# Designing a helical minibinder for an HdeA/HdeB family protein

The chemical problem at this site was how to cover a helical surface on which aromatic rings, prolines and aliphatic side chains lie among glutamines and charged residues. A partner has to bury the nonpolar parts without stranding polar groups away from water. The target was an HdeA/HdeB family protein from Rhodobacterales, and the binder was a 65-residue minibinder that presented two helices to it.

Target sequence: MTRIALALLLLATPALAQETKEASCGYQAQVIRAIQEARMDRVKLRDVMKVIVASNPPWPANYSKAIPTYAPWVYDQKMRDLRKTDLGTSFEQQCLEQWELIQEQQKQLGN

Starting binder: PEFDFEDPDEYYEEQVEEARSFFSRFIARRLAESDEDESEETREELDRELIRALMQMAFYFIQNN

Structure prediction before any mutation:
């Protein structure tokens, strides 16, 4: 008779301690783009976090804690590939597609 | 030799080295298994797995630190 239930289930999902997956994936993509830009500017890997944090980045500060994890991956790319590929865009798509799987795996590890 | 360093630069370098070591092993293992990735589908799956592993490590630091 009435179409009531679907929106209520989505509204009841509690992501209280974190941003939405869209916001989280977007912030992490911005972090990766900043690392990619730093490498294209020839910033040394040991200096990447300091350079990026000093630039007054637009994301919540806790996302800067991901820089040590992502920086080696970006710095293992060939420079010609970095000039052709936006790593942030590729990451964001994968982040959105794999979000639920990652959350499930975190839960099974006791998170 | 203590592992309880309070130096932010040393902390950063330790985290970078741990991640680099993981990626080197991850990439080497996948290349050995694929024996030269010639399929676009296989490369896409490798990229998907690598990004998932990156997110799992980074997510820990984003949430717990």

All structures and outcomes here were computed, not measured, and real binding may differ. Each candidate carried one or more binder mutations and was compared with its parent, the best design up to that point.

1. Glutamine in place of Phe59 left predicted affinity about the same. In the binder's second helix, the ring had rested against target Trp99, Gln103 and Gln106, whereas the amide made a hydrogen bond to Gln103. The polar contact may have offset the lost packing, and the parent was kept.

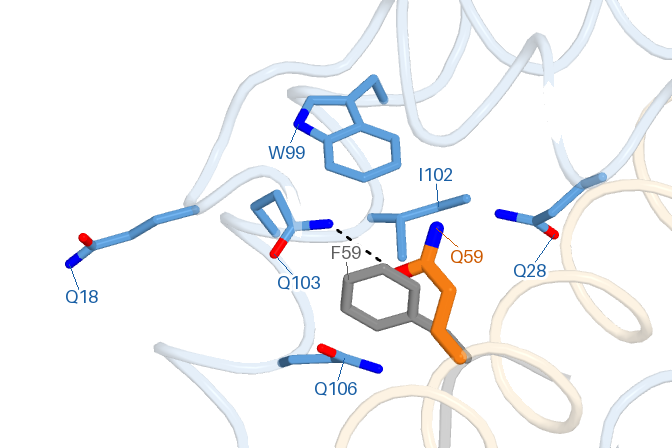
Glutamine in place of Phe59 near target Trp99, Gln103 and Gln106, with the old side chain gray, the new one orange and target residues blue. Dashes in these pictures mark polar contacts in a single prediction; the text counts only contacts that most of the models share.

2. With proline in place of Leu50, the predicted effect was negative. Leucine had only grazed target Trp73, and proline made no lasting contact. Proline lacks the amide hydrogen that a helix needs, so the cost probably lay in distorting the second helix.

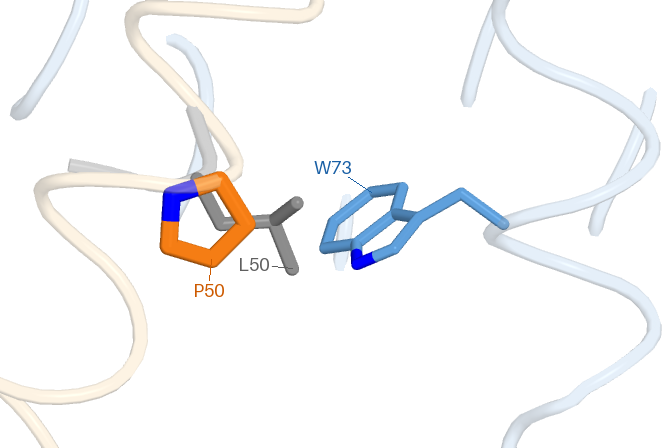
Proline in place of Leu50, beside target Trp73.

3. Glycine in place of Asp9, phenylalanine in place of Tyr11, glutamate in place of Arg20 and leucine in place of Phe59 together had a neutral predicted effect. Phe11 gained packing against target Met49, Lys65 and Pro68, while Leu59 only brushed the surface the ring had covered. Positions 9 and 20 kept their contacts. Gains and losses may have cancelled, and none of the mutations was retained.

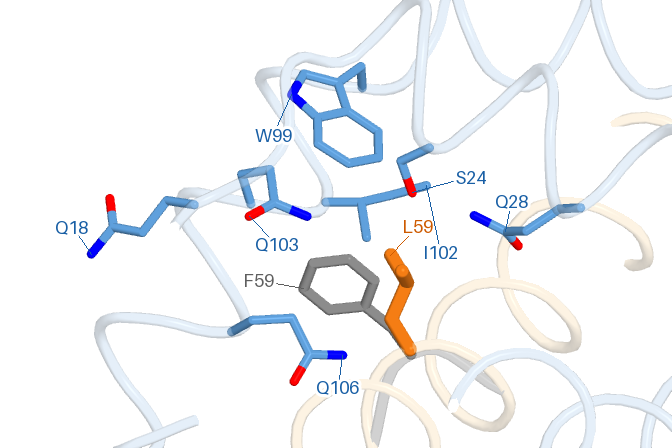
Leucine in place of Phe59, near target Trp99, Ile102, Gln103 and Gln106.

4. Tyrosine in place of Ile62 gave a candidate expected to be a weaker binder. Near the end of the second helix, isoleucine had nestled against target Gln28, Tyr63 and Ala66, with a backbone hydrogen bond to Asn62. Tyrosine hydrogen-bonded to Gln28 but lost both the backbone bond and the Ala66 contact, suggesting that the ring fitted less well.

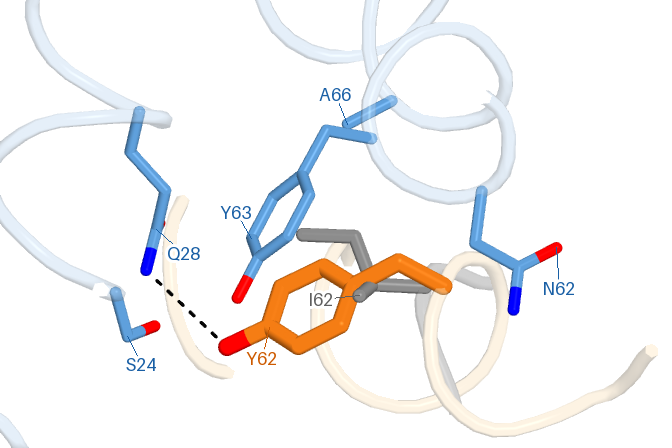
Tyrosine in place of Ile62, among target Gln28, Asn62, Tyr63 and Ala66.

5. Predicted affinity decreased with valine in place of both Arg20 and Ile62. Val20 still lay against target Pro72. Val62 kept the backbone bond and touched target Tyr63, but no longer reached Gln28 or Ala66. That lost packing was a plausible cause, although the two mutations were not separated.

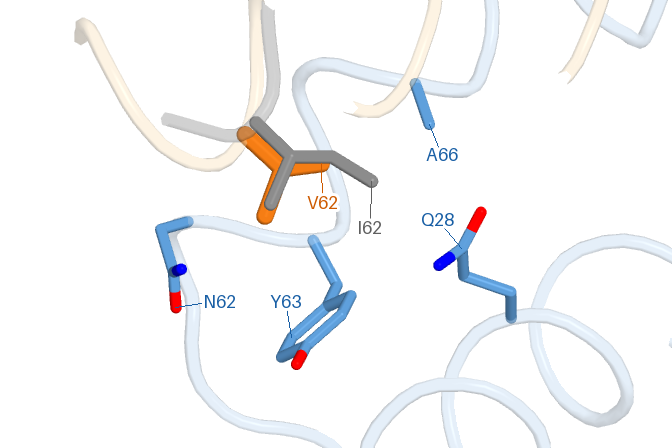
Valine in place of Ile62, near target Gln28, Asn62, Tyr63 and Ala66.

6. Leucine in place of Val16 increased predicted affinity. From the first helix, valine had touched target Leu45 and Pro68, and the longer leucine reached Pro72 as well. It probably covered this nonpolar patch more fully, and leucine also suits a helix better than valine. This candidate became the parent.

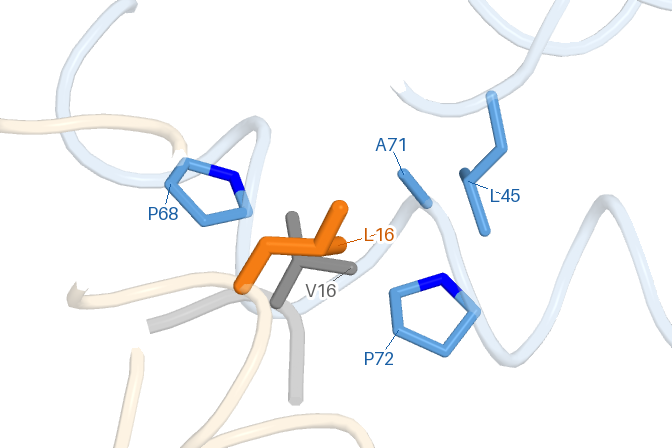
Leucine in place of Val16, near target Leu45, Pro68 and Pro72.

7. On the new parent, tyrosine in place of Ile62 had a negative predicted effect. This time the ring kept contact with target Ala66, so losing that contact could not explain both tyrosine results. The backbone bond to target Asn62 disappeared in both, hinting that the bulky ring displaced the helix end.

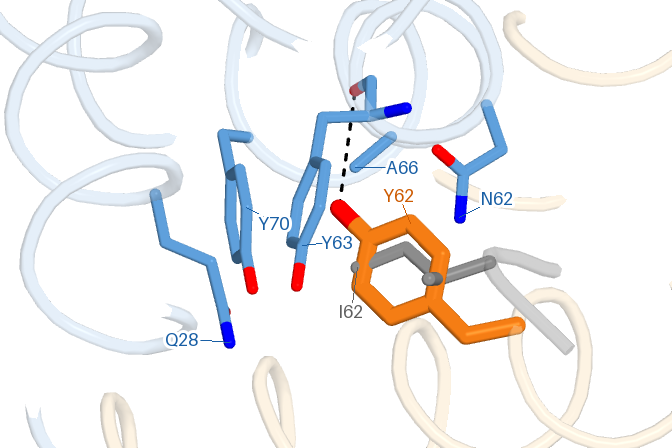
Tyrosine in place of Ile62, with target Gln28, Asn62, Tyr63, Ala66 and Tyr70.

8. Glutamate in place of Arg20 made no appreciable difference to predicted affinity. Both side chains leaned on target Pro72, presumably through their methylene groups, so the sign of the charge seemed unimportant here. Arginine stayed.

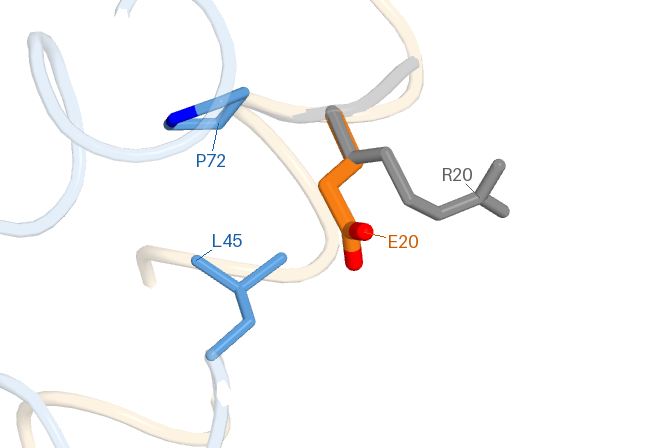
Glutamate in place of Arg20, beside target Leu45 and Pro72.

9. The candidate with alanine in place of Ile62 was expected to bind more weakly. Packing against target Gln28, Tyr63 and Ala66 vanished along with the backbone bond, leaving a glancing contact with Asn62. With both smaller and larger replacements faring worse, isoleucine appeared well matched to this niche.

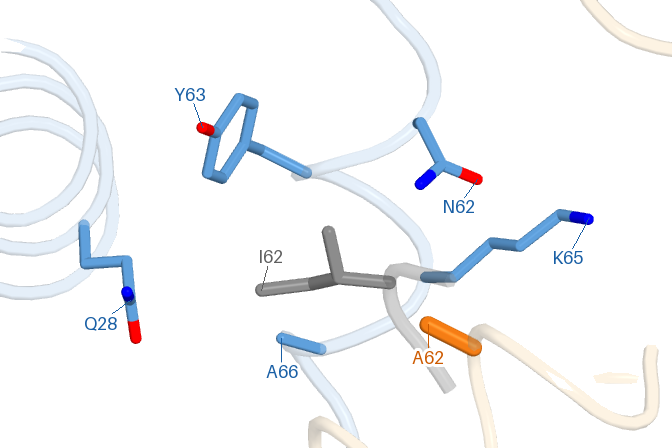
Alanine in place of Ile62, near target Gln28, Asn62, Tyr63 and Ala66.

10. Arginine in place of Glu2, glutamate in place of both Tyr12 and Gln15, and glutamine in place of Arg48 had a strongly negative predicted effect. The binder could no longer be placed reliably on the target. Tyr12 had hydrogen-bonded to the backbone of target Leu45 and packed against Arg46, Met49, Ile67 and Pro68. Gln15 had also touched Pro68, Arg48 had formed a salt bridge with target Glu97, and Glu2 had no regular partner. Putting carboxylates on a largely nonpolar patch was a likely problem, but no single mutation could be blamed.

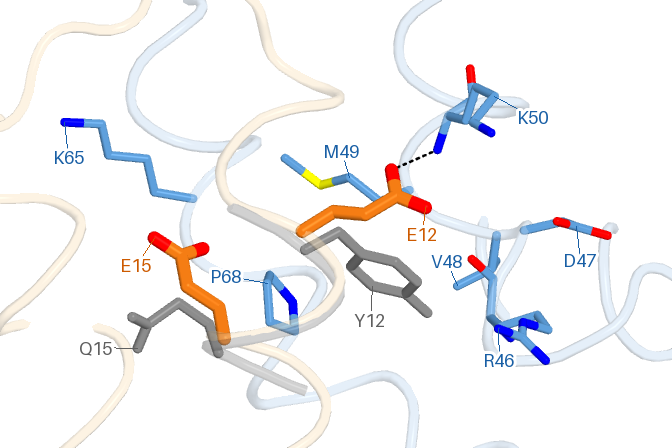
Glutamate in place of Tyr12 and Gln15, near target Arg46, Met49, Lys65 and Pro68.

11. Predicted affinity fell sharply with serine in place of Gln15, leucine in place of Ile51, isoleucine in place of Leu54 and leucine in place of Ala58. The first three positions kept their partners. Ala58 had sat against target Thr69 and Tyr70, whereas the larger leucine merely skimmed Gln28 and Tyr70, and contacts were lost on both binder helices. Crowding at position 58 was one possible cause among the four mutations.

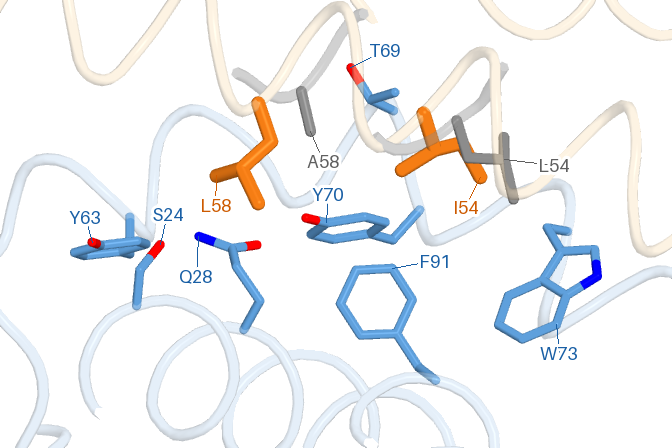
Leucine in place of Ala58 and isoleucine in place of Leu54, near target Thr69, Tyr70 and Trp73.

12. Methionine in place of Phe5 was neutral for predicted affinity. From the binder's N-terminal loop, the ring had touched target Met49, Ser64 and Lys65, while methionine found no stable partner. Those loop contacts apparently contributed little, and the parent was unchanged.

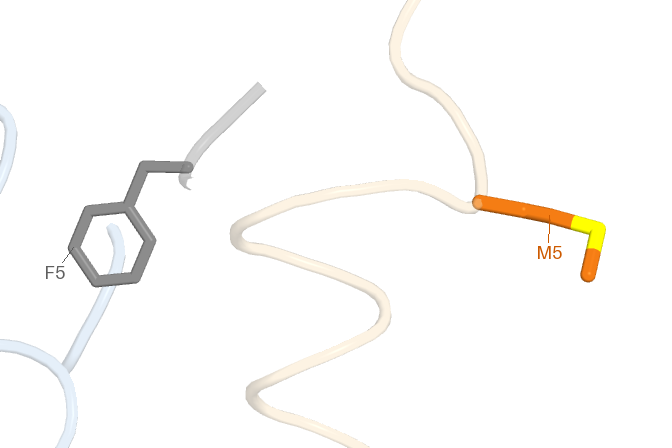
Methionine in place of Phe5, with the old binder laid onto the new pose and no target residue close enough to draw.

13. Lysine in place of Ile27, together with leucine in place of Phe61, produced an expected stronger binder. Ile27 had made no persistent contact, but lysine reached from the first helix to form a salt bridge with target Asp76. Leu61 only brushed target Lys65 and Thr69, where phenylalanine had packed against Lys65. The charge pair was the more obvious explanation, though it was not tested alone. Both mutations were carried forward.

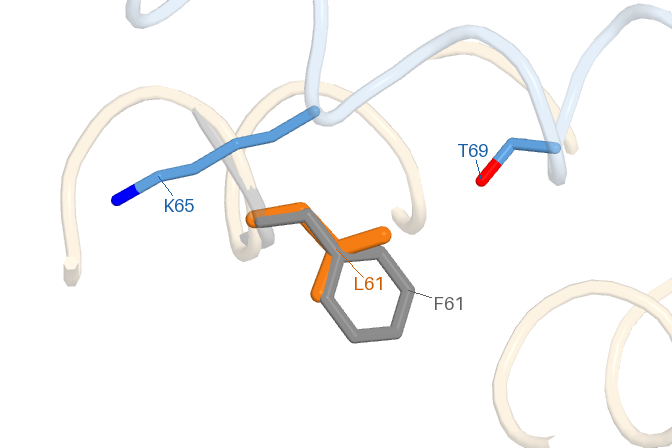
Leucine in place of Phe61, beside target Lys65 and Thr69.

14. For glutamate in place of Ala58, the predicted effect was strongly negative. The methyl group had fitted against target Thr69 and Tyr70, while glutamate lost Thr69 and pressed against Ala66 and Tyr70. Burying a carboxylate is costly, but the earlier candidate with leucine here had also fared very poorly, so limited room may have been the shared problem.

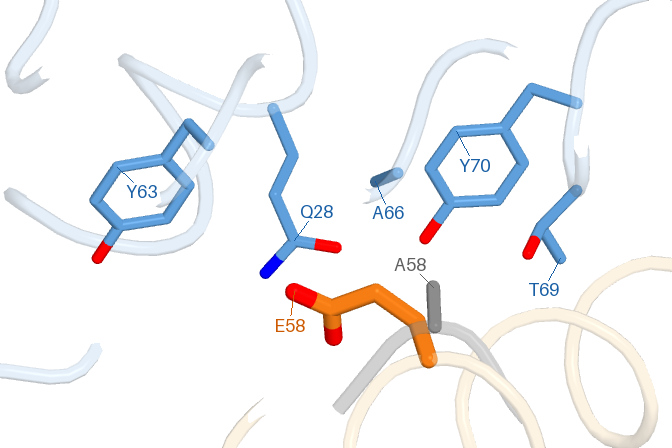
Glutamate in place of Ala58, among target Ala66, Thr69 and Tyr70.

15. Tyrosine in place of Phe23 had a positive predicted effect. The ring, on the first helix, kept its packing against target Pro72, Trp73 and Asp76, and gained a hydrogen bond to Asp76. The added hydroxyl seemed to suit this boundary between nonpolar surface and a carboxylate. The candidate became the parent.

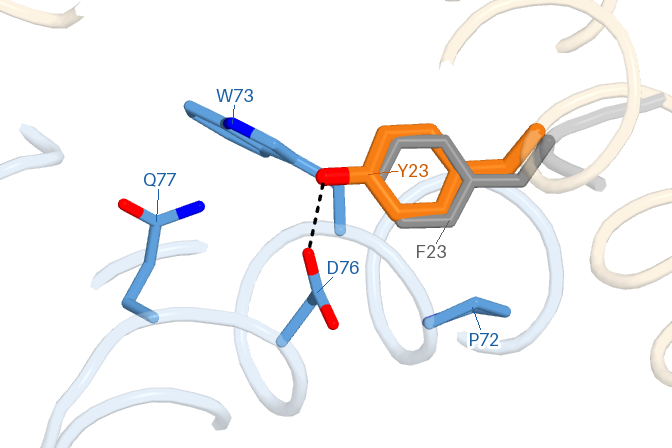
Tyrosine in place of Phe23, near target Pro72, Trp73 and Asp76.

16. Phenylalanine in place of both Tyr11 and Asp47, leucine in place of Phe59 and arginine in place of Gln63 increased predicted affinity. Phe47 covered target Trp73, Ser90 and Gln94, where aspartate had made no sustained contact. Arg63 hydrogen-bonded to target Gln103, whereas glutamine had only grazed Gln106. Phe11 lost a hydrogen bond to the backbone of target Lys65, and Leu59 made only light contacts. Since those two had appeared in a neutral candidate, Phe47 and Arg63 were the likelier contributors, though neither was isolated. All four were kept.

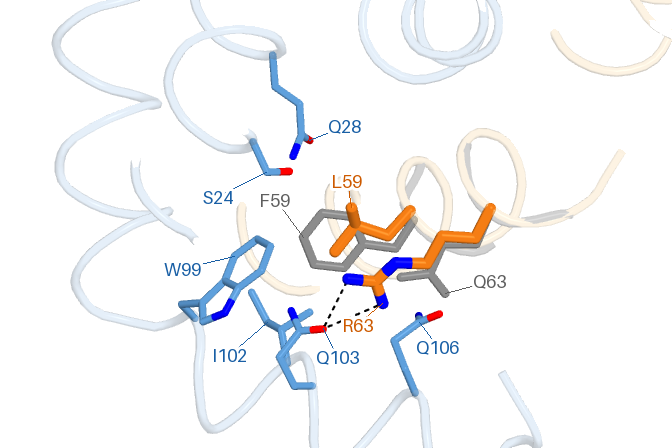
Leucine in place of Phe59 and arginine in place of Gln63, near target Trp99, Gln103 and Gln106.

Candidate 16 was the best overall, with a confidently modelled interface, and was expected to be a much stronger binder than the starting design. It had acquired Phe11, Leu16, Tyr23, Lys27, Phe47, Leu59, Leu61 and Arg63.

Final binder: PEFDFEDPDEFYEEQLEEARSFYSRFKARRLAESDEDESEETREELFRELIRALMQMALYLIRNN

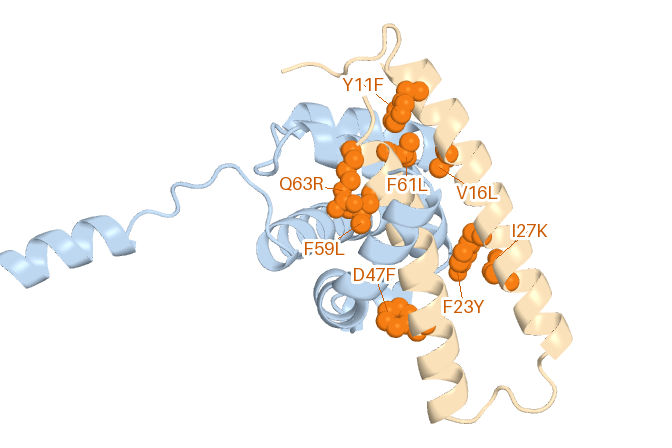
The final complex, with the target pale blue, the binder pale orange and side chains that differ from the start as orange spheres.

The predictions favored nonpolar packing along both binder helices, with polar partners at its edges. On the first helix, that meant retaining Tyr12 by target Leu45 and Met49, and placing leucine at 16 over target Leu45, Pro68 and Pro72. Target Asp76 was best served by tyrosine at 23 and probably lysine at 27.

On the second helix, binder Ile51, Leu54 and Met55 covered the aromatic surface of target Tyr70, Trp73 and Phe91, while Arg48 and Arg52 engaged target Gln98. The predictions favored a small alanine at 58 and isoleucine at 62 and, less certainly, an aromatic ring at 47 and arginine at 63. Binder positions 5, 20 and 59 tolerated some variation. The predictions disfavored proline within this helix, bulk or charge at 58, larger or smaller residues at 62, and possibly acidic side chains at 12 and 15.